# Fitting a minibinder to an ASCH domain

An exposed β-strand offers backbone hydrogen bonds that water can also satisfy. A binder must replace that water while fitting the greasy and polar side chains nearby. Here the strand belongs to an ASCH domain protein from Actinomycetes. A 72-residue minibinder pairs its third strand with it and surrounds it with a helix, a loop and the face of a sheet.

Target sequence: MRIDASVPLAWSFGDSPALADELLELTLRGEKTAMASALWEFEIDGDPLPQPGELAIVLDGAGAPRALIRTTEVEIVPFEDVSPEHAALEGEGDRSLDYWRAEHERAWRGSLEHTPYDFDTKMPVVCERFELLSPLSC

Starting binder: MIISKKRALELYEEYLDEVIKALENSKKKKKPKSTDEEDIEDILVEKISDNIVIVIFSFKDGSMSTLEIDLN

Predicted complex (target, then binder):
Amino acid sequence: MRIDASVPLAWSFGDSPALADELLELTLRGEKTAMASALWEFEIDGDPLPQPGELAIVLDGAGAPRALIRTTEVEIVPFEDVSPEHAALEGEGDRSLDYWRAEHERAWRGSLEHTPYDFDTKMPVVCERFELLSPLSC
Amino acid sequence: MIISKKRALELYEEYLDEVIKALENSKKKKKPKSTDEEDIEDILVEKISDNIVIVIFSFKDGSMSTLEIDLN
Repeated sequence: MRIDASVPLAWSFGDSPALADELLELTLRGEKTAMASALWEFEIDGDPLPQPGELAIVLDGAGAPRALIRTTEVEIVPFEDVSPEHAALEGEGDRSLDYWRAEHERAWRGSLEHTPYDFDTKMPVVCERFELLSPLSC
Repeated sequence: MIISKKRALELYEEYLDEVIKALENSKKKKKPKSTDEEDIEDILVEKISDNIVIVIFSFKDGSMSTLEIDLN
């Protein structure tokens, strides 16, 4: 018997409780297997970048743990270079790159407000792929 | 093999040195501030494959730690 201890990140997807619930449901159904963060958010928050193999916990809109995931790939690319494949794996809307770009520009313009950073099509984006290890039941 | 919440706490105590090491090595801002059992609010036990069980300890401050258990 081998035991490995870790400290996972825990967060909700999206920028509202309703969106967090919606994106969580996509994850639980296997329709969402990727996500994206602005690199500057890690710098602002002081958190380390995700690494393949790390566990993470997805919270619902009320902050309850609902999914256990494991990061499988991490790639940092400019916003303008995010691929249609990545956008589809995020599972949002019609799964198109156009939808992904519009939604993420909206969200990042909001979250970068009052920071030293502005939305820019060349901004570095941390693209993660992940696998669902288990739903979490309460 | 199924791991009960009582057994999960026994493993937490038994492997506390590994838990402490994981906390000390973590650079994450939202992490448990102590390893005290009394600060654990909830325990989730999930079997993720034939031989792998994950135990998630939720602390009162909203932080978490995990044990990944390979039963082989």

All structures and effects on binding are a prediction model's estimates, not measurements. Each round mutates the incumbent, the best design so far. Target residues are labelled as such, and all others are the binder's.

## The helix, the loop and the sheet face

Round 1. Is predicted binding lower or higher after mutating leucine 23 to valine?

Result: Much higher, and Val23 is kept. Leu23, in the helix, rests against target Val7. The shorter valine only grazes it, while Pro32 in the loop gains contact with it. A smaller side chain may let the loop settle closer.

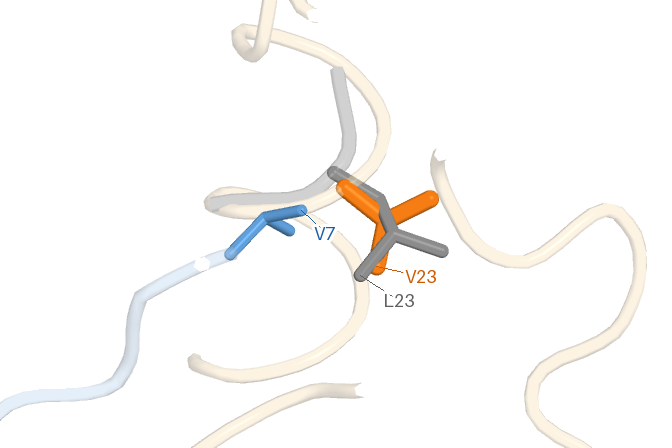
Leucine 23 to valine beside target Val7, with the old side chain gray, the new one orange and the target blue. Only one of the repeated predictions is pictured each time, with dashes for its possible hydrogen bonds; the text counts only contacts that most of the models share.

Round 2. What do lysine 28 to tyrosine and serine 58 to histidine mean for target engagement?

Result: Stronger engagement is predicted, and both are kept. Lys28 hydrogen-bonds to the backbone of target Val7. Tyr28 bonds to that of target Ala10 instead and lies against target Pro8, Leu9 and Asp47. On the second strand, His58 reaches target Pro65, where serine had no steady contact, while Met64 loses both prolines. Rings suit proline surfaces, but either mutation could supply the gain.

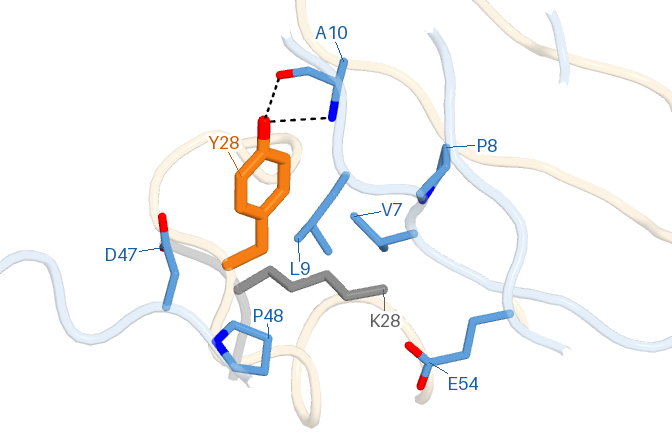
Lysine 28 to tyrosine among target Val7, Pro8, Leu9, Ala10 and Asp47.

Round 3. Before tyrosine 15 to tryptophan and aspartate 70 to threonine go on the order sheet, do they hurt binding?

Result: Yes, predicted binding suffers badly. In the incumbent, Tyr15 in the helix touches target Ile3, and Asp70 pairs backbones with target Arg2. The variant cannot be placed reliably, so contacts cannot assign the blame.

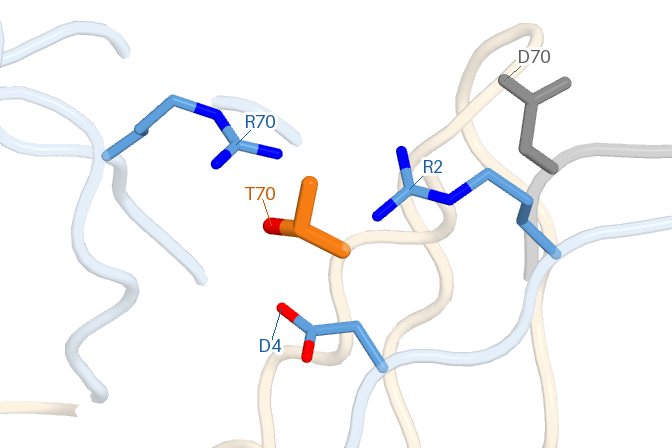
Aspartate 70 to threonine, overlaid on the incumbent's pose near target Arg2, Asp4 and Arg70.

## The first strand and the helix

Round 4. Is glutamate 46 to tyrosine a favourable change for binding?

Result: No, it is predicted to be very unfavourable. Glu46, on the first strand, hydrogen-bonds to target Ser134 and lies against target Leu136. With tyrosine, no convincing complex emerges. The rigid ring may not fit where a flexible chain does.

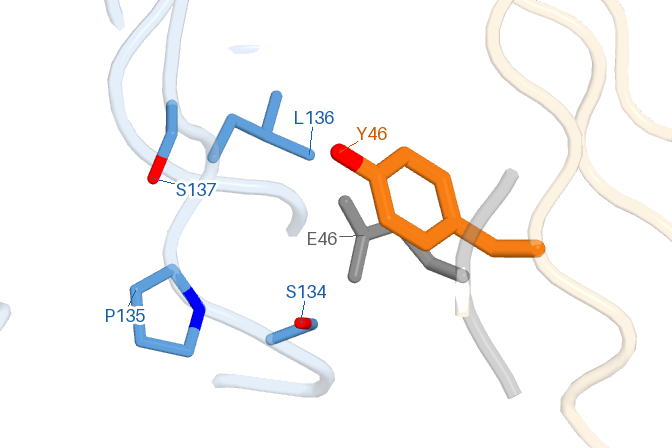
Glutamate 46 to tyrosine, overlaid on the incumbent's pose near target Ser134 and Leu136.

Round 5. What is the impact of tyrosine 15 to isoleucine on binding strength?

Result: Computed strength decreases sharply. Tyr15 covers target Ile3, whereas the variant's placement is uncertain. Together with round 3, this suggests that tyrosine's particular shape or hydroxyl matters, although tryptophan was not tested alone.

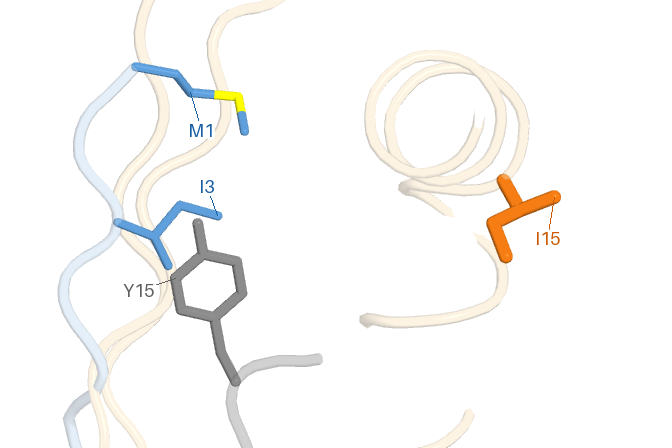
Tyrosine 15 to isoleucine, overlaid on the incumbent's pose near target Met1 and Ile3.

Round 6. Is the interaction likely to be reinforced by glutamate 46 to aspartate?

Result: No, the modelled interaction is undermined. Aspartate keeps the charge and the hydrogen bond to target Ser134 but, one carbon shorter, misses target Leu136. Ile54 also loses target Leu55. Reach appears to matter here.

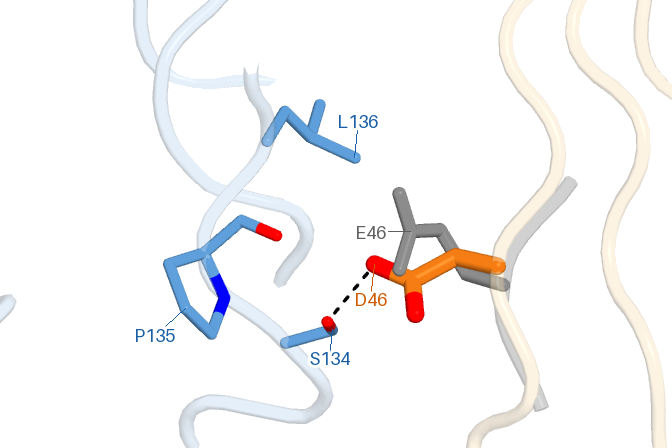
Glutamate 46 to aspartate beside target Ser134, Pro135 and Leu136.

## The pairing strand and its surroundings

Round 7. Is predicted binding lower or higher after lysine 29 to tyrosine and glutamate 68 to glutamine?

Result: Much lower. In the incumbent, Lys29 in the loop hydrogen-bonds to the backbone of target Asp45. Glu68 pairs backbones with target Asp4 and forms a salt bridge with target Arg70. Neutral glutamine cannot make that bridge, but the variant has no trustworthy pose, and either mutation may be responsible.

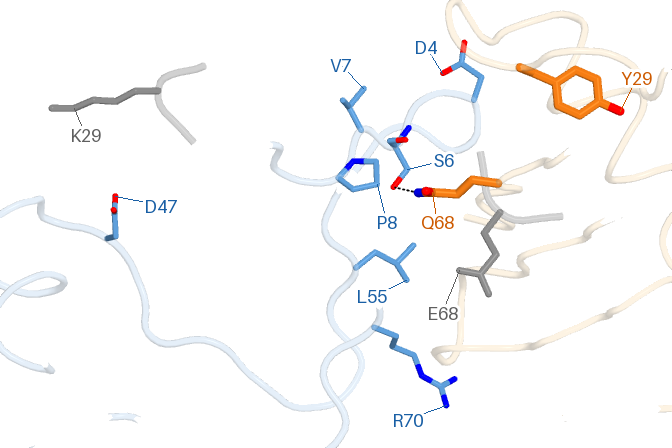
Glutamate 68 to glutamine and lysine 29 to tyrosine, with target Asp4, Asp47 and Arg70.

Round 8. What follows for engagement from glutamate 46 to glutamine and leucine 67 to methionine?

Result: Essentially no change is predicted, so the incumbent stays. Gln46 retains the hydrogen bond to target Ser134 and the contact with target Leu136, suggesting that length and polarity matter more than charge. Met67 keeps target Ile3 but loses target Ala5. Elsewhere, Leu11 gains target Ile3 and Leu44 leaves target Leu136.

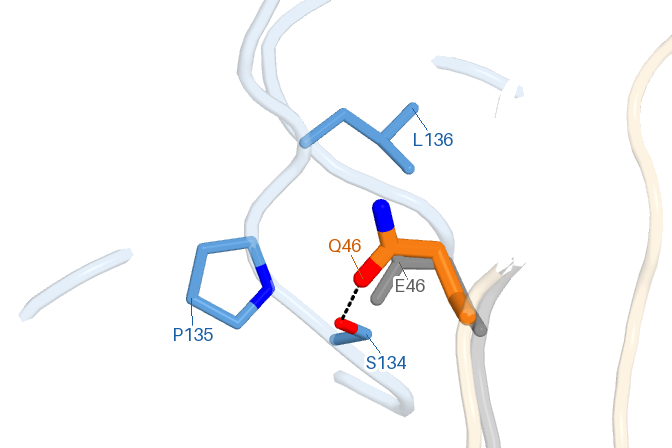
Glutamate 46 to glutamine beside target Ser134, Pro135 and Leu136.

Round 9. Do leucine 16 to lysine and methionine 64 to isoleucine hurt binding?

Result: Yes, modelled binding suffers greatly. Ile64 adds target Pro8 and Pro65 to methionine's contact with target Ile57, but Tyr28's hydrogen bond and Glu68's salt bridge disappear. Neither residue at 16 steadily touches the target, so lysine could act by unsettling the binder's helix. The two effects cannot be separated.

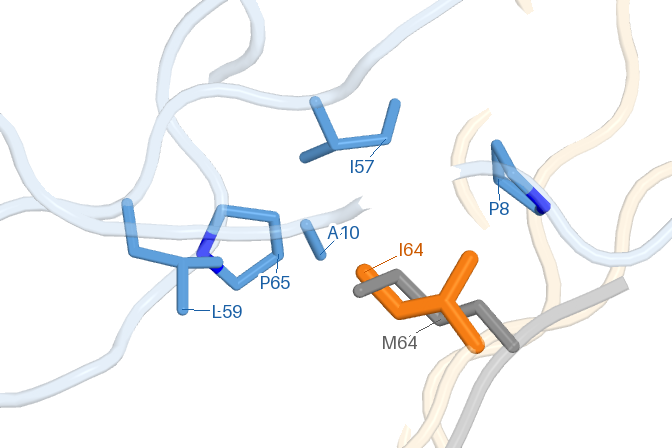
Methionine 64 to isoleucine among target Pro8, Ile57 and Pro65.

Round 10. Could threonine 66 to tryptophan be a favourable change?

Result: No, the prediction is unfavourable. Tryptophan keeps the backbone pairing with target Ser6 and extends beyond target Pro8 and Leu55 to target Ile57 and Leu68. However, threonine's side-chain bond to the backbone of target Ser6 goes, Ile54 loses target Leu68, and Glu68's salt bridge breaks. The added bulk seems to displace useful interactions.

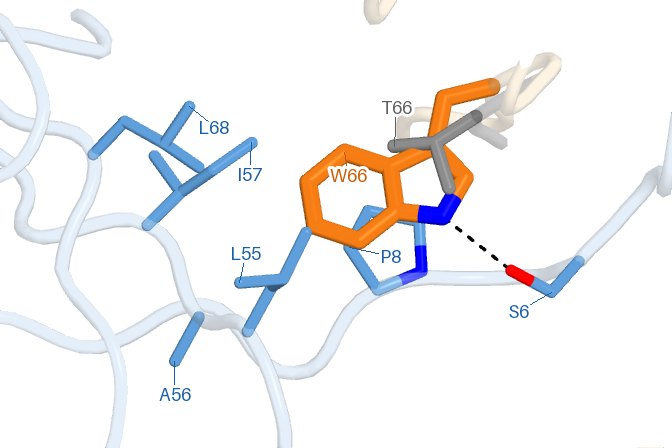
Threonine 66 to tryptophan among target Ser6, Pro8, Leu55, Ile57 and Leu68.

Round 11. How does isoleucine 69 to phenylalanine affect binding strength?

Result: Predicted strength is about the same, and the incumbent stays. Ile69 touches target Met1 and Ile3, and phenylalanine keeps only the latter. Leu71 picks up target Met1 as Asn72 loses its backbone bond there. Leu67 also leaves target Ile3, and Glu68 nears the like-charged target Asp4, with no evident net cost.

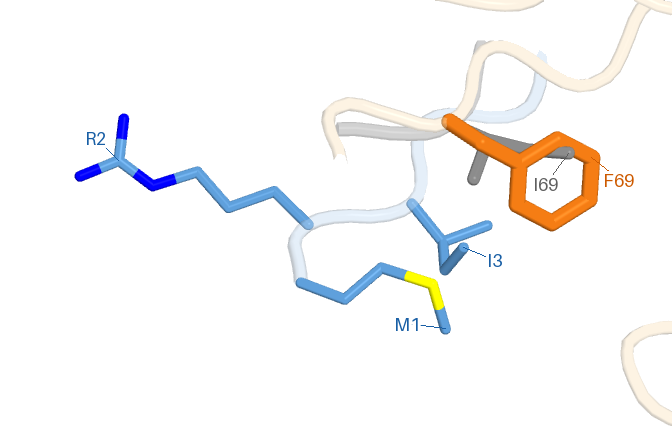
Isoleucine 69 to phenylalanine beside target Met1, Arg2 and Ile3.

Round 12. Is isoleucine 69 to threonine likely to reinforce the interaction?

Result: No, it is expected to stay much as it is, and Ile69 remains. Threonine likewise keeps target Ile3 and loses target Met1, and Asn72's backbone bond goes again. Tyr15 and Leu71 now touch that methionine, so neighbours may compensate.

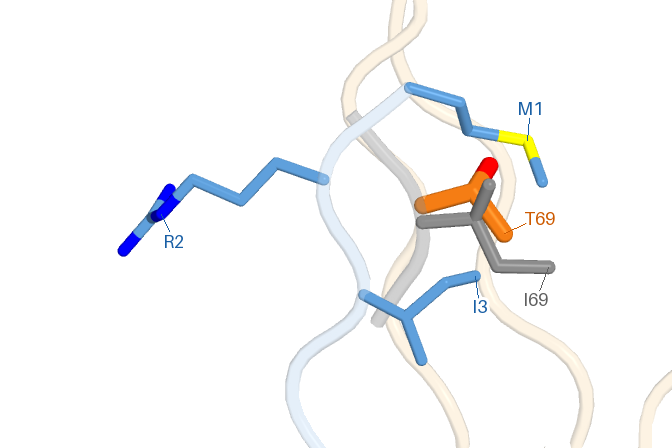
Isoleucine 69 to threonine beside target Met1, Arg2 and Ile3.

Round 13. Is computed binding lower or higher after serine 65 to leucine?

Result: Higher, and Leu65 joins the incumbent. Serine only skims target Ser6 and Pro8, and leucine adds just a light touch on target Val7, so direct contacts explain little. Leu11 gains target Ile3 and Lys31 gains target Val7, while Ala22 loses target Ser6. Leucine may help by repositioning the helix and loop.

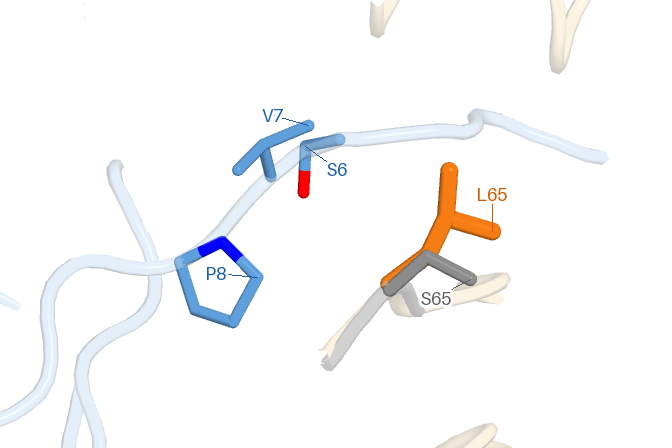
Serine 65 to leucine beside target Ser6, Val7 and Pro8.

## The loop and the pairing strand

Round 14. What happens to engagement with lysine 31 to arginine and aspartate 70 to glutamate?

Result: Weaker engagement is predicted. Both mutations preserve charge, Arg31 still touches target Val7, and Glu70 still pairs with target Arg2. The cost may lie elsewhere, since Tyr28 and Asn72 lose their hydrogen bonds to the target's backbone.

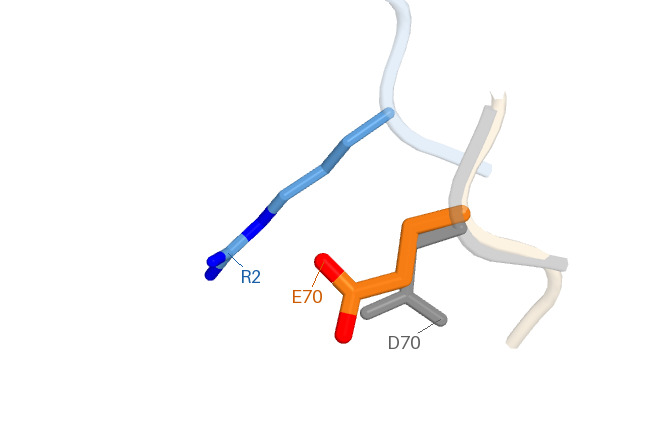
Aspartate 70 to glutamate beside target Arg2.

Round 15. Would lysine 27 to serine and methionine 64 to leucine hurt binding?

Result: Yes, predicted binding suffers. Lys27's long chain lies against target Pro48, which serine scarcely reaches. Leu64 keeps target Ile57 and adds target Pro8, but His58 loses target Pro65. Either mutation could account for the decline.

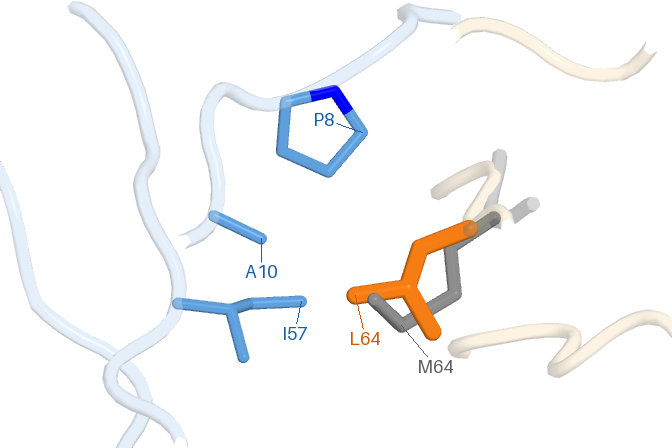
Methionine 64 to leucine among target Pro8, Ala10 and Ile57.

Round 16. Are lysine 31 to tyrosine and methionine 64 to isoleucine favourable together?

Result: No, they are modelled as unfavourable. Tyr31 keeps target Val7, Ile64 again adds target Pro8 and Pro65, and Lys27 gains a salt bridge with target Glu54. Yet Pro32 leaves target Val7, Thr66 leaves target Leu55, and Tyr28's hydrogen bond breaks, as in round 9. Branching at 64 may crowd its neighbours, though no round isolates it.

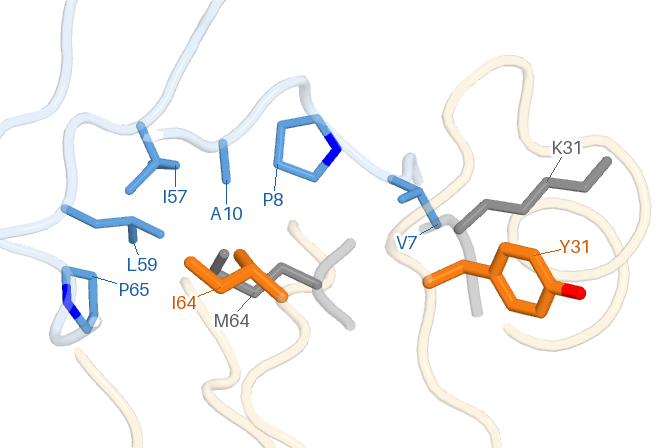
Methionine 64 to isoleucine and lysine 31 to tyrosine, with target Val7, Pro8, Ile57 and Pro65.

## The whole interface

The best design is that of round 13. It carries Val23, Tyr28, His58 and Leu65, and is predicted to bind far better than the start.

Its sequence: MIISKKRALELYEEYLDEVIKAVENSKYKKKPKSTDEEDIEDILVEKISDNIVIVIFHFKDGSMLTLEIDLN

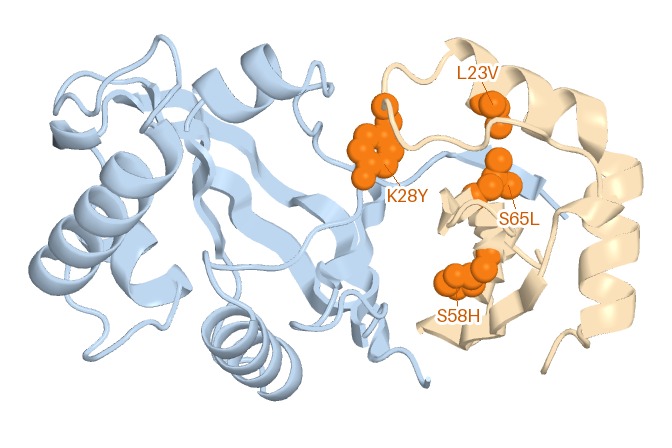
The final complex, with the target pale blue, the binder pale orange and side chains that differ from the start as orange spheres.

The predictions favour a strand whose positions 66, 68 and 70 pair with target Ser6, Asp4 and Arg2. A small hydroxyl side chain suits 66, and glutamate at 68 reaches target Arg70. Around this strand, they favour tyrosine at 15, compact valine at 23, leucine at 65 and, as a pair, Tyr28 and His58 against the target's prolines. Position 46 appears to need a flexible polar chain long enough to span target Ser134 and Leu136, whereas 69 tolerates varied sizes.

They argue against aspartate or tyrosine at 46, isoleucine at 15, tryptophan at 66 and, less certainly, branched replacements for Met64. On this surface, extra packing seems a poor trade for established hydrogen bonds and the salt bridge to target Arg70.